The target is a bacterial EthD family reductase.

Target sequence: MVRITVLYPAGEGKKFDHDYYVRKHMALVRQRLGKYGLVRTEVDKGVAGGAPGAPAPYVTAGHLYFNALADFQKGMGEHGKEIMADVPNYTNIQPQIQISEIIG

Starting antibody Fv, numbered sequentially along each chain: VH: EVKLVESGGGLVQPGGSLSLSCAASGFRFIEFHMTWVRQPPGKALEWLALIQGFLFGETTEYSASVKGRFTISRDNSQSILYLQMNALRAEDSATYYCTRNKGLSPFFAYWGQGTTLTVSS VL: DIQMTQSPASLSVSVGETVTITCRATKNDEKYLAWYQQKQGRSPQLLVYAAKYLIDGVPSRFSGSGSGTQFSLRINSLQSEDFGNYYCQHDDDNTTTFGGGTKLEIK

The predicted pose of the binder on its target:
Amino acid sequence: MVRITVLYPAGEGKKFDHDYYVRKHMALVRQRLGKYGLVRTEVDKGVAGGAPGAPAPYVTAGHLYFNALADFQKGMGEHGKEIMADVPNYTNIQPQIQISEIIG
Amino acid sequence: EVKLVESGGGLVQPGGSLSLSCAASGFRFIEFHMTWVRQPPGKALEWLALIQGFLFGETTEYSASVKGRFTISRDNSQSILYLQMNALRAEDSATYYCTRNKGLSPFFAYWGQGTTLTVSS
Amino acid sequence: DIQMTQSPASLSVSVGETVTITCRATKNDEKYLAWYQQKQGRSPQLLVYAAKYLIDGVPSRFSGSGSGTQFSLRINSLQSEDFGNYYCQHDDDNTTTFGGGTKLEIK
């Protein structure tokens, strides 16, 4: 099982609409990718950094769980254009993407 | 800084072949969709071909005008985009642009300066 | 395939005027619509994405709007640097299509 984590860095002038992301964007992701081995999704809202008073380095993280990376690649190859075209509706942040194998 | 530099343009006879390349730097090339767009002299922009980034399975799409004659490909280790052009026609004469999308969206945020192909006898 | 009709094909206007360029498609969705500026001898530059969002650094006198099958680029208070060619672009499931272009010339 792999996890695709989409991180949205905090920064000056950056905007993120959490309600749209959770209710609209992630629903679109599940609707389009559900048949490609998508196991579950999670969304994190950044609360704080690791030091007293520190701001969260990321305003949001989205997590997609797939049985295999190839399943994600196939789904994104087919539906990724529509999914990515929705991004401006909720953020102007350039996301960072990490693919993780779950080992624990 | 994102930089795209096309090369390989020139003069070719009808029916000939030519390979264009685009050297990319300033970003993690493997992650991004890459596209070729052309512009005949004094005419509109024409989209030709797309190759998607690694997480999208590197799938390709072609315009009807070039499908079967042109092949888009990428070398992720060298950060080079290619366009192999076969069975060239006079209407293929144009400036050819390499583009990178805005993030993973379908919008062409970064453009090279172009390389010019002339197909004439 | 999507057919794109961009109008007008050319405009001759003075500095300080307001202009509107229109793009109509047989199928269209604002999330796939963009506008580009191309000055003579230069590569195109993305101005507006997803029909209405300005690229960072684009002056606020530019705006994009529209829905359904019709979209517009508006330039308020034209400046001398705004003259050139403008293209709309729509992305479909299988292809991308550019409009025929609008040449914006100084009167």

All structures and outcomes are computed, with each effect judged from a predicted interface rather than measured in the laboratory.

## Variant 1: light 53

Light Y53H ranks about level with the starting design, which remains the current lead. The CDR-L2 tyrosine rests against target P88 and hydrogen-bonds to target N89, whereas the shorter histidine only grazes P88. That hydrogen bond therefore appears dispensable.

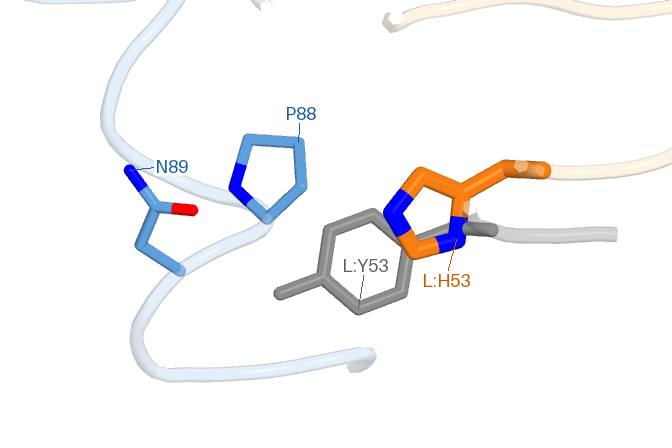
Light Y53H beside target P88 and N89, with the old side chain in gray, the new one in orange and target residues in blue. Dashes in these pictures mark polar contacts in a single prediction; the text goes by what most predictions agree on, which may be fewer bonds.

## Variant 2: heavy 103

Heavy G103F ranks better and becomes the current lead. Glycine at this CDR-H3 position makes no consistent target contact, while phenylalanine lies against target Q94, P95 and I97. Burying the ring on this partly nonpolar patch plausibly outweighs two losses: the hydrogen bond from heavy Q52 to the target G77 backbone, and the contact of heavy F56 with target M84.

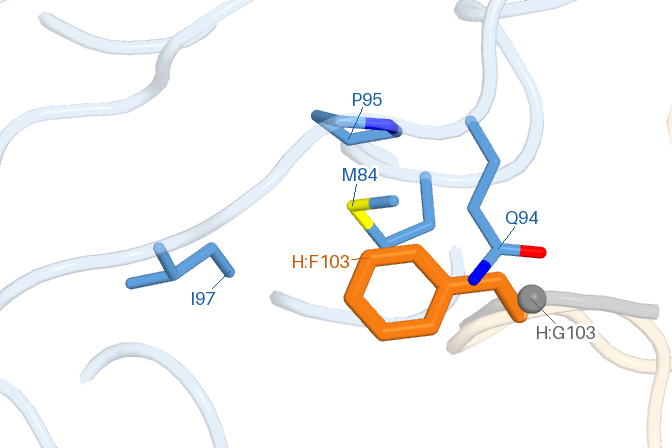
Heavy G103F beside target M84, Q94, P95 and I97.

## Variant 3: heavy 103, light 91

Pairing heavy F103A with light D91Q is expected to reduce affinity, and neither is kept. Alanine scarcely reaches target Q94 and P95. In CDR-L3, neutral glutamine still touches target K81 but cannot replace the aspartate's salt bridge. Either loss could explain the decline, which occurs even though the contacts lost in variant 2 return and heavy P106 meets target A85.

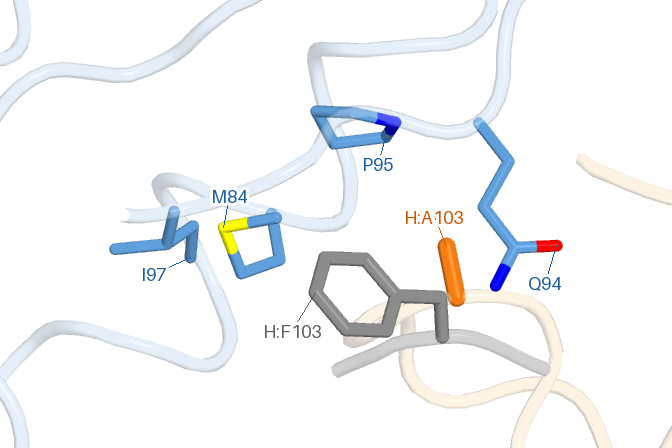
Heavy F103A with target M84, Q94, P95 and I97.

## Variant 4: heavy 32 and 55

With heavy F32Y and L55S, the design ranks better, and both mutations carry forward. The added hydroxyl in CDR-H1 turns a marginal contact with target Q94 into a hydrogen bond. In CDR-H2, serine retains target F72 but gives up leucine's contacts with target I97 and I99.

Nearby, heavy F54 gains target I99 and heavy F56 gains target G77, suggesting that the smaller residue lets the loop resettle. Light Y49 loses its packing with target P88, and light Y53 its hydrogen bond to target N89. The two mutations' contributions cannot be separated.

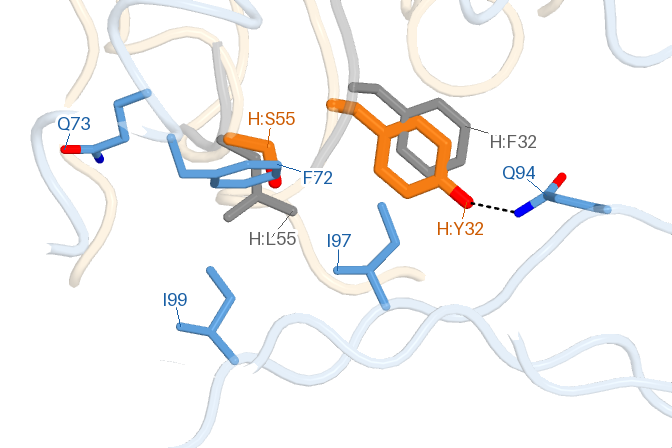
Heavy L55S and F32Y with target F72, Q73, Q94, I97 and I99.

## Variant 5: heavy 32, 57 and 103, light 91

Heavy Y32N, G57L and F103K with light D91E rank far worse than the current lead and are discarded. No reliable binding orientation emerges, so the new contacts are unknown. Lysine puts a charge where the ring covers target M84, Q94, P95 and I97, and asparagine may be too short to reach Q94. Leucine enlarges a CDR-H2 glycine near target Q73, while glutamate lengthens the partner of target K81. Any of these could contribute.

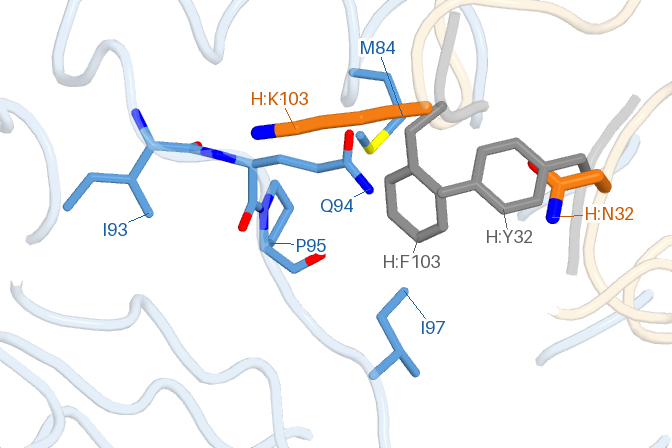
Heavy F103K and Y32N, laid onto the earlier design's pose, with target M84, I93, Q94, P95 and I97.

## Variant 6: heavy 104, light 91

A large reduction in affinity is predicted for heavy L104I with light D91N, and the current lead stands. The complex cannot be modelled with confidence. Asparagine removes the charge that pairs with target K81, and isoleucine, branching closer to the backbone, may fit target M84 less well than the CDR-H3 leucine does.

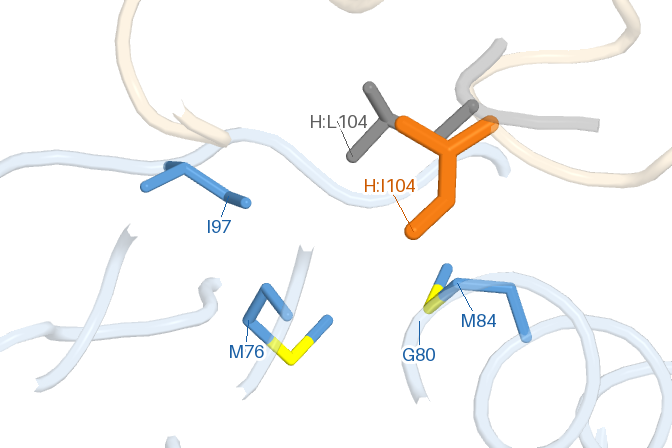
Heavy L104I near target M76, G80, M84 and I97.

## Variant 7: heavy 57 and 103

The combination of heavy G57Q and F103W ranks far worse and is dropped. Tryptophan covers the same target residues as phenylalanine, and glutamine settles against target Q73. The light chain even gains contacts with target P88 and a salt bridge from light D56 to target K14, although heavy F56 loses target G77 and heavy P106 loses target K81. These contacts do not explain so large a decline.

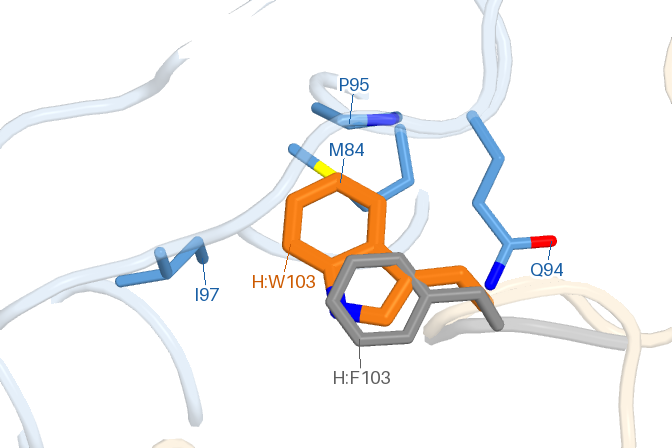
Heavy F103W beside target M84, Q94, P95 and I97.

## Variant 8: heavy 28

Heavy R28T is expected to reduce affinity sharply, so arginine stays. Neither side chain at this CDR-H1 position contacts the target consistently, leaving the result unexplained. An indirect effect of charge or loop shape is possible.

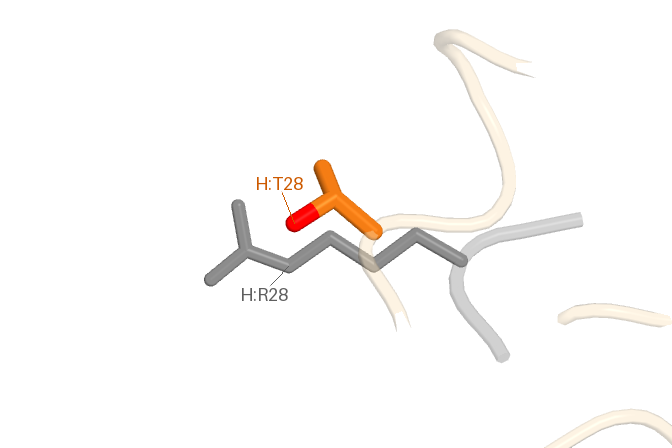
Heavy R28T, with no target residue close enough to be drawn.

## Variant 9: heavy 106, light 94

Heavy P106G together with light N94D ranks far worse, leaving the current lead in place. The variant's placement on the target is uncertain. In the lead, the proline sits against target K81, and the CDR-L3 asparagine brushes the same lysine. Glycine removes that packing surface and may loosen CDR-H3, but the added negative charge could also matter.

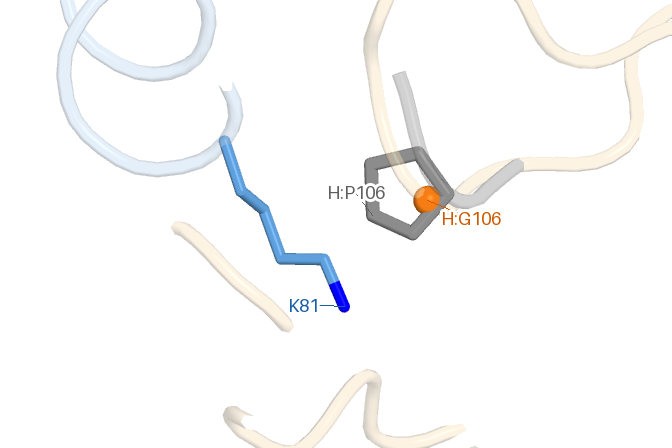
Heavy P106G beside target K81.

## Variant 10: heavy 29, 52 and 108, light 95

Heavy F29L, Q52R and F108M with light T95S are expected to enhance affinity, and all four enter the current lead. They lie in CDR-H1, CDR-H2, CDR-H3 and CDR-L3, respectively. Only heavy Q52 grazes the target beforehand, at G77, and no replacement makes a lasting contact.

Elsewhere, heavy F56 trades target G77 for M84, light D92 gains a backbone hydrogen bond to target K81, and heavy P106 loses its packing on that lysine. The benefit may come from loop repositioning and cannot be assigned to one mutation.

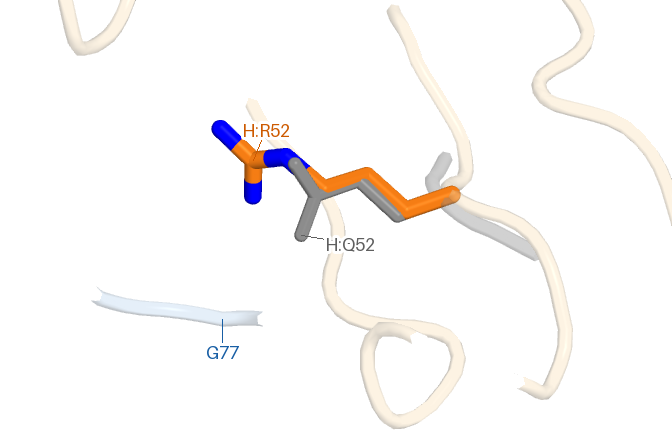
Heavy Q52R near target G77.

## Variant 11: heavy 55, 56, 57 and 103

Introducing heavy S55G, F56N, G57A and F103R gives a design that ranks far worse and is not retained. Its binding mode is unresolved. Polar side chains replace both the ring on target M76, G80 and M84 and the ring on target Q94, P95 and I97, probably sacrificing nonpolar packing. Moving the glycine from heavy 57 to 55 may also reshape CDR-H2 near target F72 and Q73.

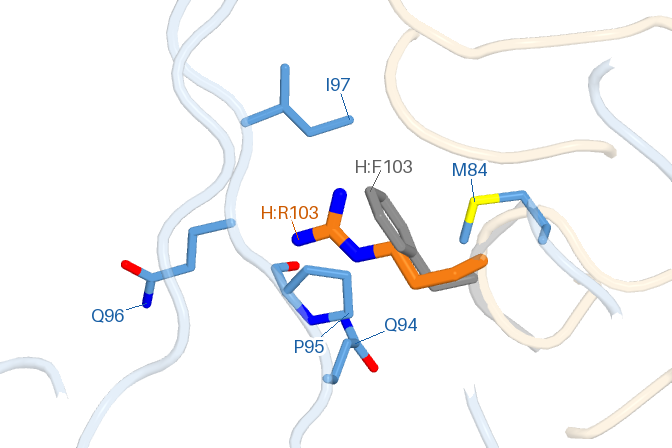
Heavy F103R, laid onto the earlier design's pose, with target M84, Q94, P95, Q96 and I97.

## Variant 12: heavy 55

Predicted affinity is essentially unchanged by heavy S55T, and the current lead keeps serine. Threonine, larger by a methyl group, preserves the contact with target F72 and adds target I97. The extra contact brings no evident benefit.

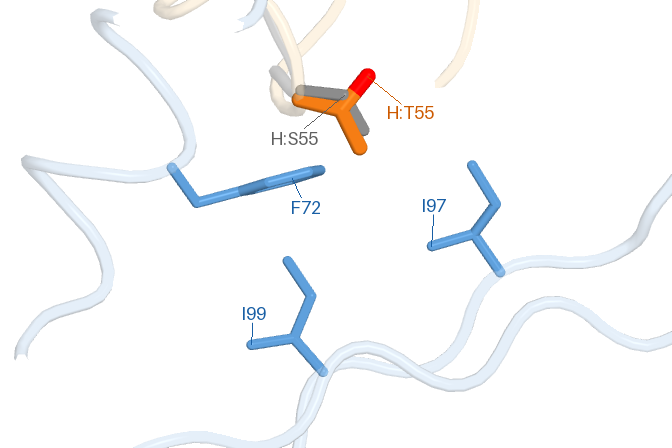
Heavy S55T with target F72, I97 and I99.

## Variant 13: heavy 56 and 57

Heavy F56P and G57E together rank far worse and are set aside. No dependable complex is predicted. Proline removes the aromatic surface that covers target M76, G80 and M84, while glutamate adds bulk and charge near target Q73. Both also restrict the backbone and could distort CDR-H2.

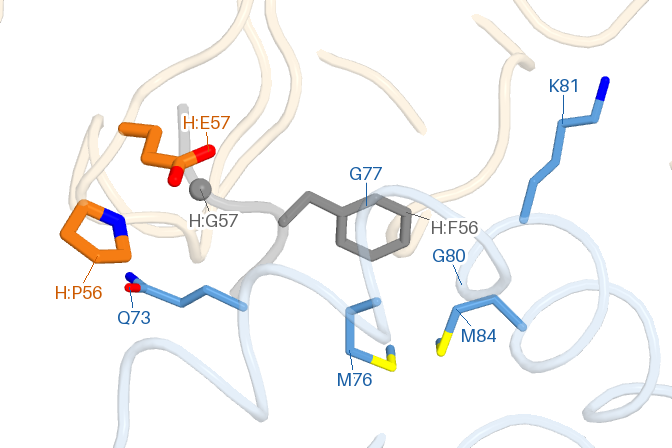
Heavy F56P and G57E, laid onto the earlier design's pose, with target Q73, M76, G77, G80, K81 and M84.

## Variant 14: heavy 54, light 32

Heavy F54L with light Y32N is expected to reduce affinity greatly, and neither carries forward. The modelled orientation is too uncertain to assign new contacts. In the current lead, heavy F54 lies against target L69 and I99 and makes a backbone hydrogen bond to target Q73, while light Y32 in CDR-L1 covers target K81 and A85. The smaller replacements may fail to span these surfaces.

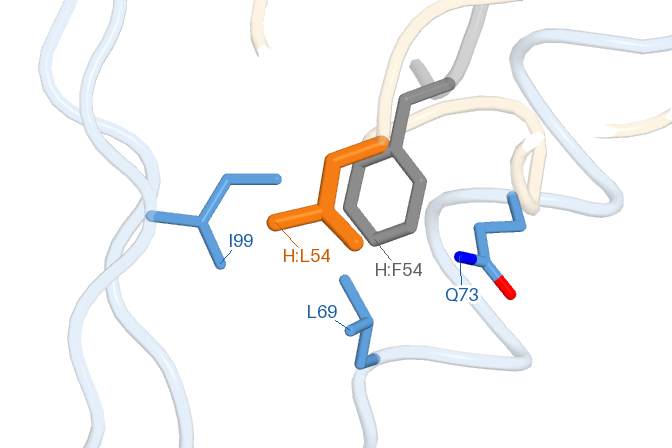
Heavy F54L beside target L69, Q73 and I99.

## Variant 15: heavy 56, light 53

With heavy F56A and light Y53D, the design ranks far worse, so the current lead holds. Alanine keeps target M76 but loses G80 and M84, and aspartate only skims target P88, although heavy P106 regains target K81. The tolerance of light Y53H makes heavy F56A the likelier cause, but a negative charge at light 53 could carry its own penalty.

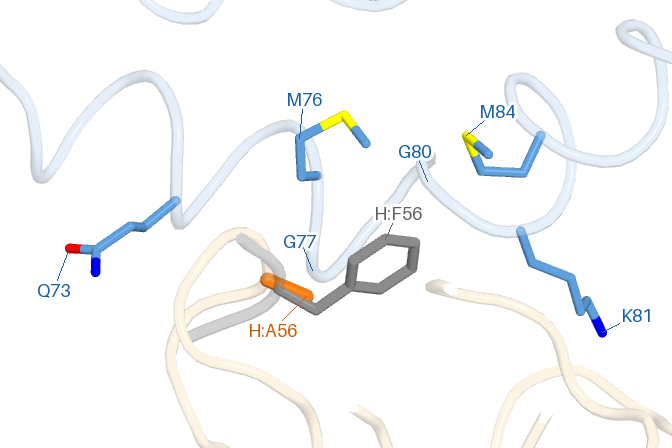
Heavy F56A with target Q73, M76, G77, G80, K81 and M84.

## Overall best design

Variant 10 is the best overall, ranking far better than the start with a confidently predicted interface. It carries heavy F29L, F32Y, Q52R, L55S, G103F and F108M, and light T95S.

Final sequence: VH: EVKLVESGGGLVQPGGSLSLSCAASGFRLIEYHMTWVRQPPGKALEWLALIRGFSFGETTEYSASVKGRFTISRDNSQSILYLQMNALRAEDSATYYCTRNKFLSPFMAYWGQGTTLTVSS VL: DIQMTQSPASLSVSVGETVTITCRATKNDEKYLAWYQQKQGRSPQLLVYAAKYLIDGVPSRFSGSGSGTQFSLRINSLQSEDFGNYYCQHDDDNSTTFGGGTKLEIK

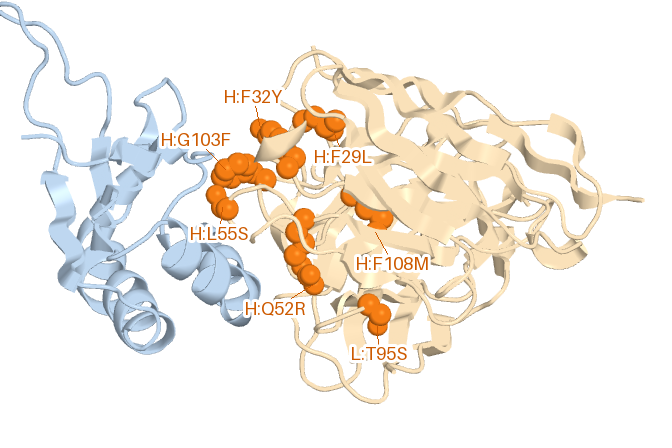
The final complex, with the target in pale blue, the binder in pale orange and side chains that differ from the start as orange spheres.

## What the predictions favor

The predictions favor phenylalanines on the target's largely nonpolar patches: heavy F54 on L69 and I99, heavy F56 on M76, G80 and M84, and heavy F103 on Q94, P95 and I97. Only F103 has its benefit isolated by a single mutation. Around these, the favored design places a hydrogen-bonding tyrosine at heavy 32 by target Q94 and leucine at heavy 104 on target M84. Either serine or threonine suits heavy 55, against target F72.

On the light chain, the predictions favor acidic D91 opposite target K81, supported by the light Y32 ring and light D92 backbone. Light Y49 and Y53 cover target P88, with histidine tolerated at 53.

Mutations to avoid include heavy R28T, despite its lack of direct contact. Variants that replace heavy F54, F56, G57, F103, L104 or P106, or light Y32 or D91, also rank worse. Each combines several mutations, so the predictions favor preserving these residues without establishing that each is essential.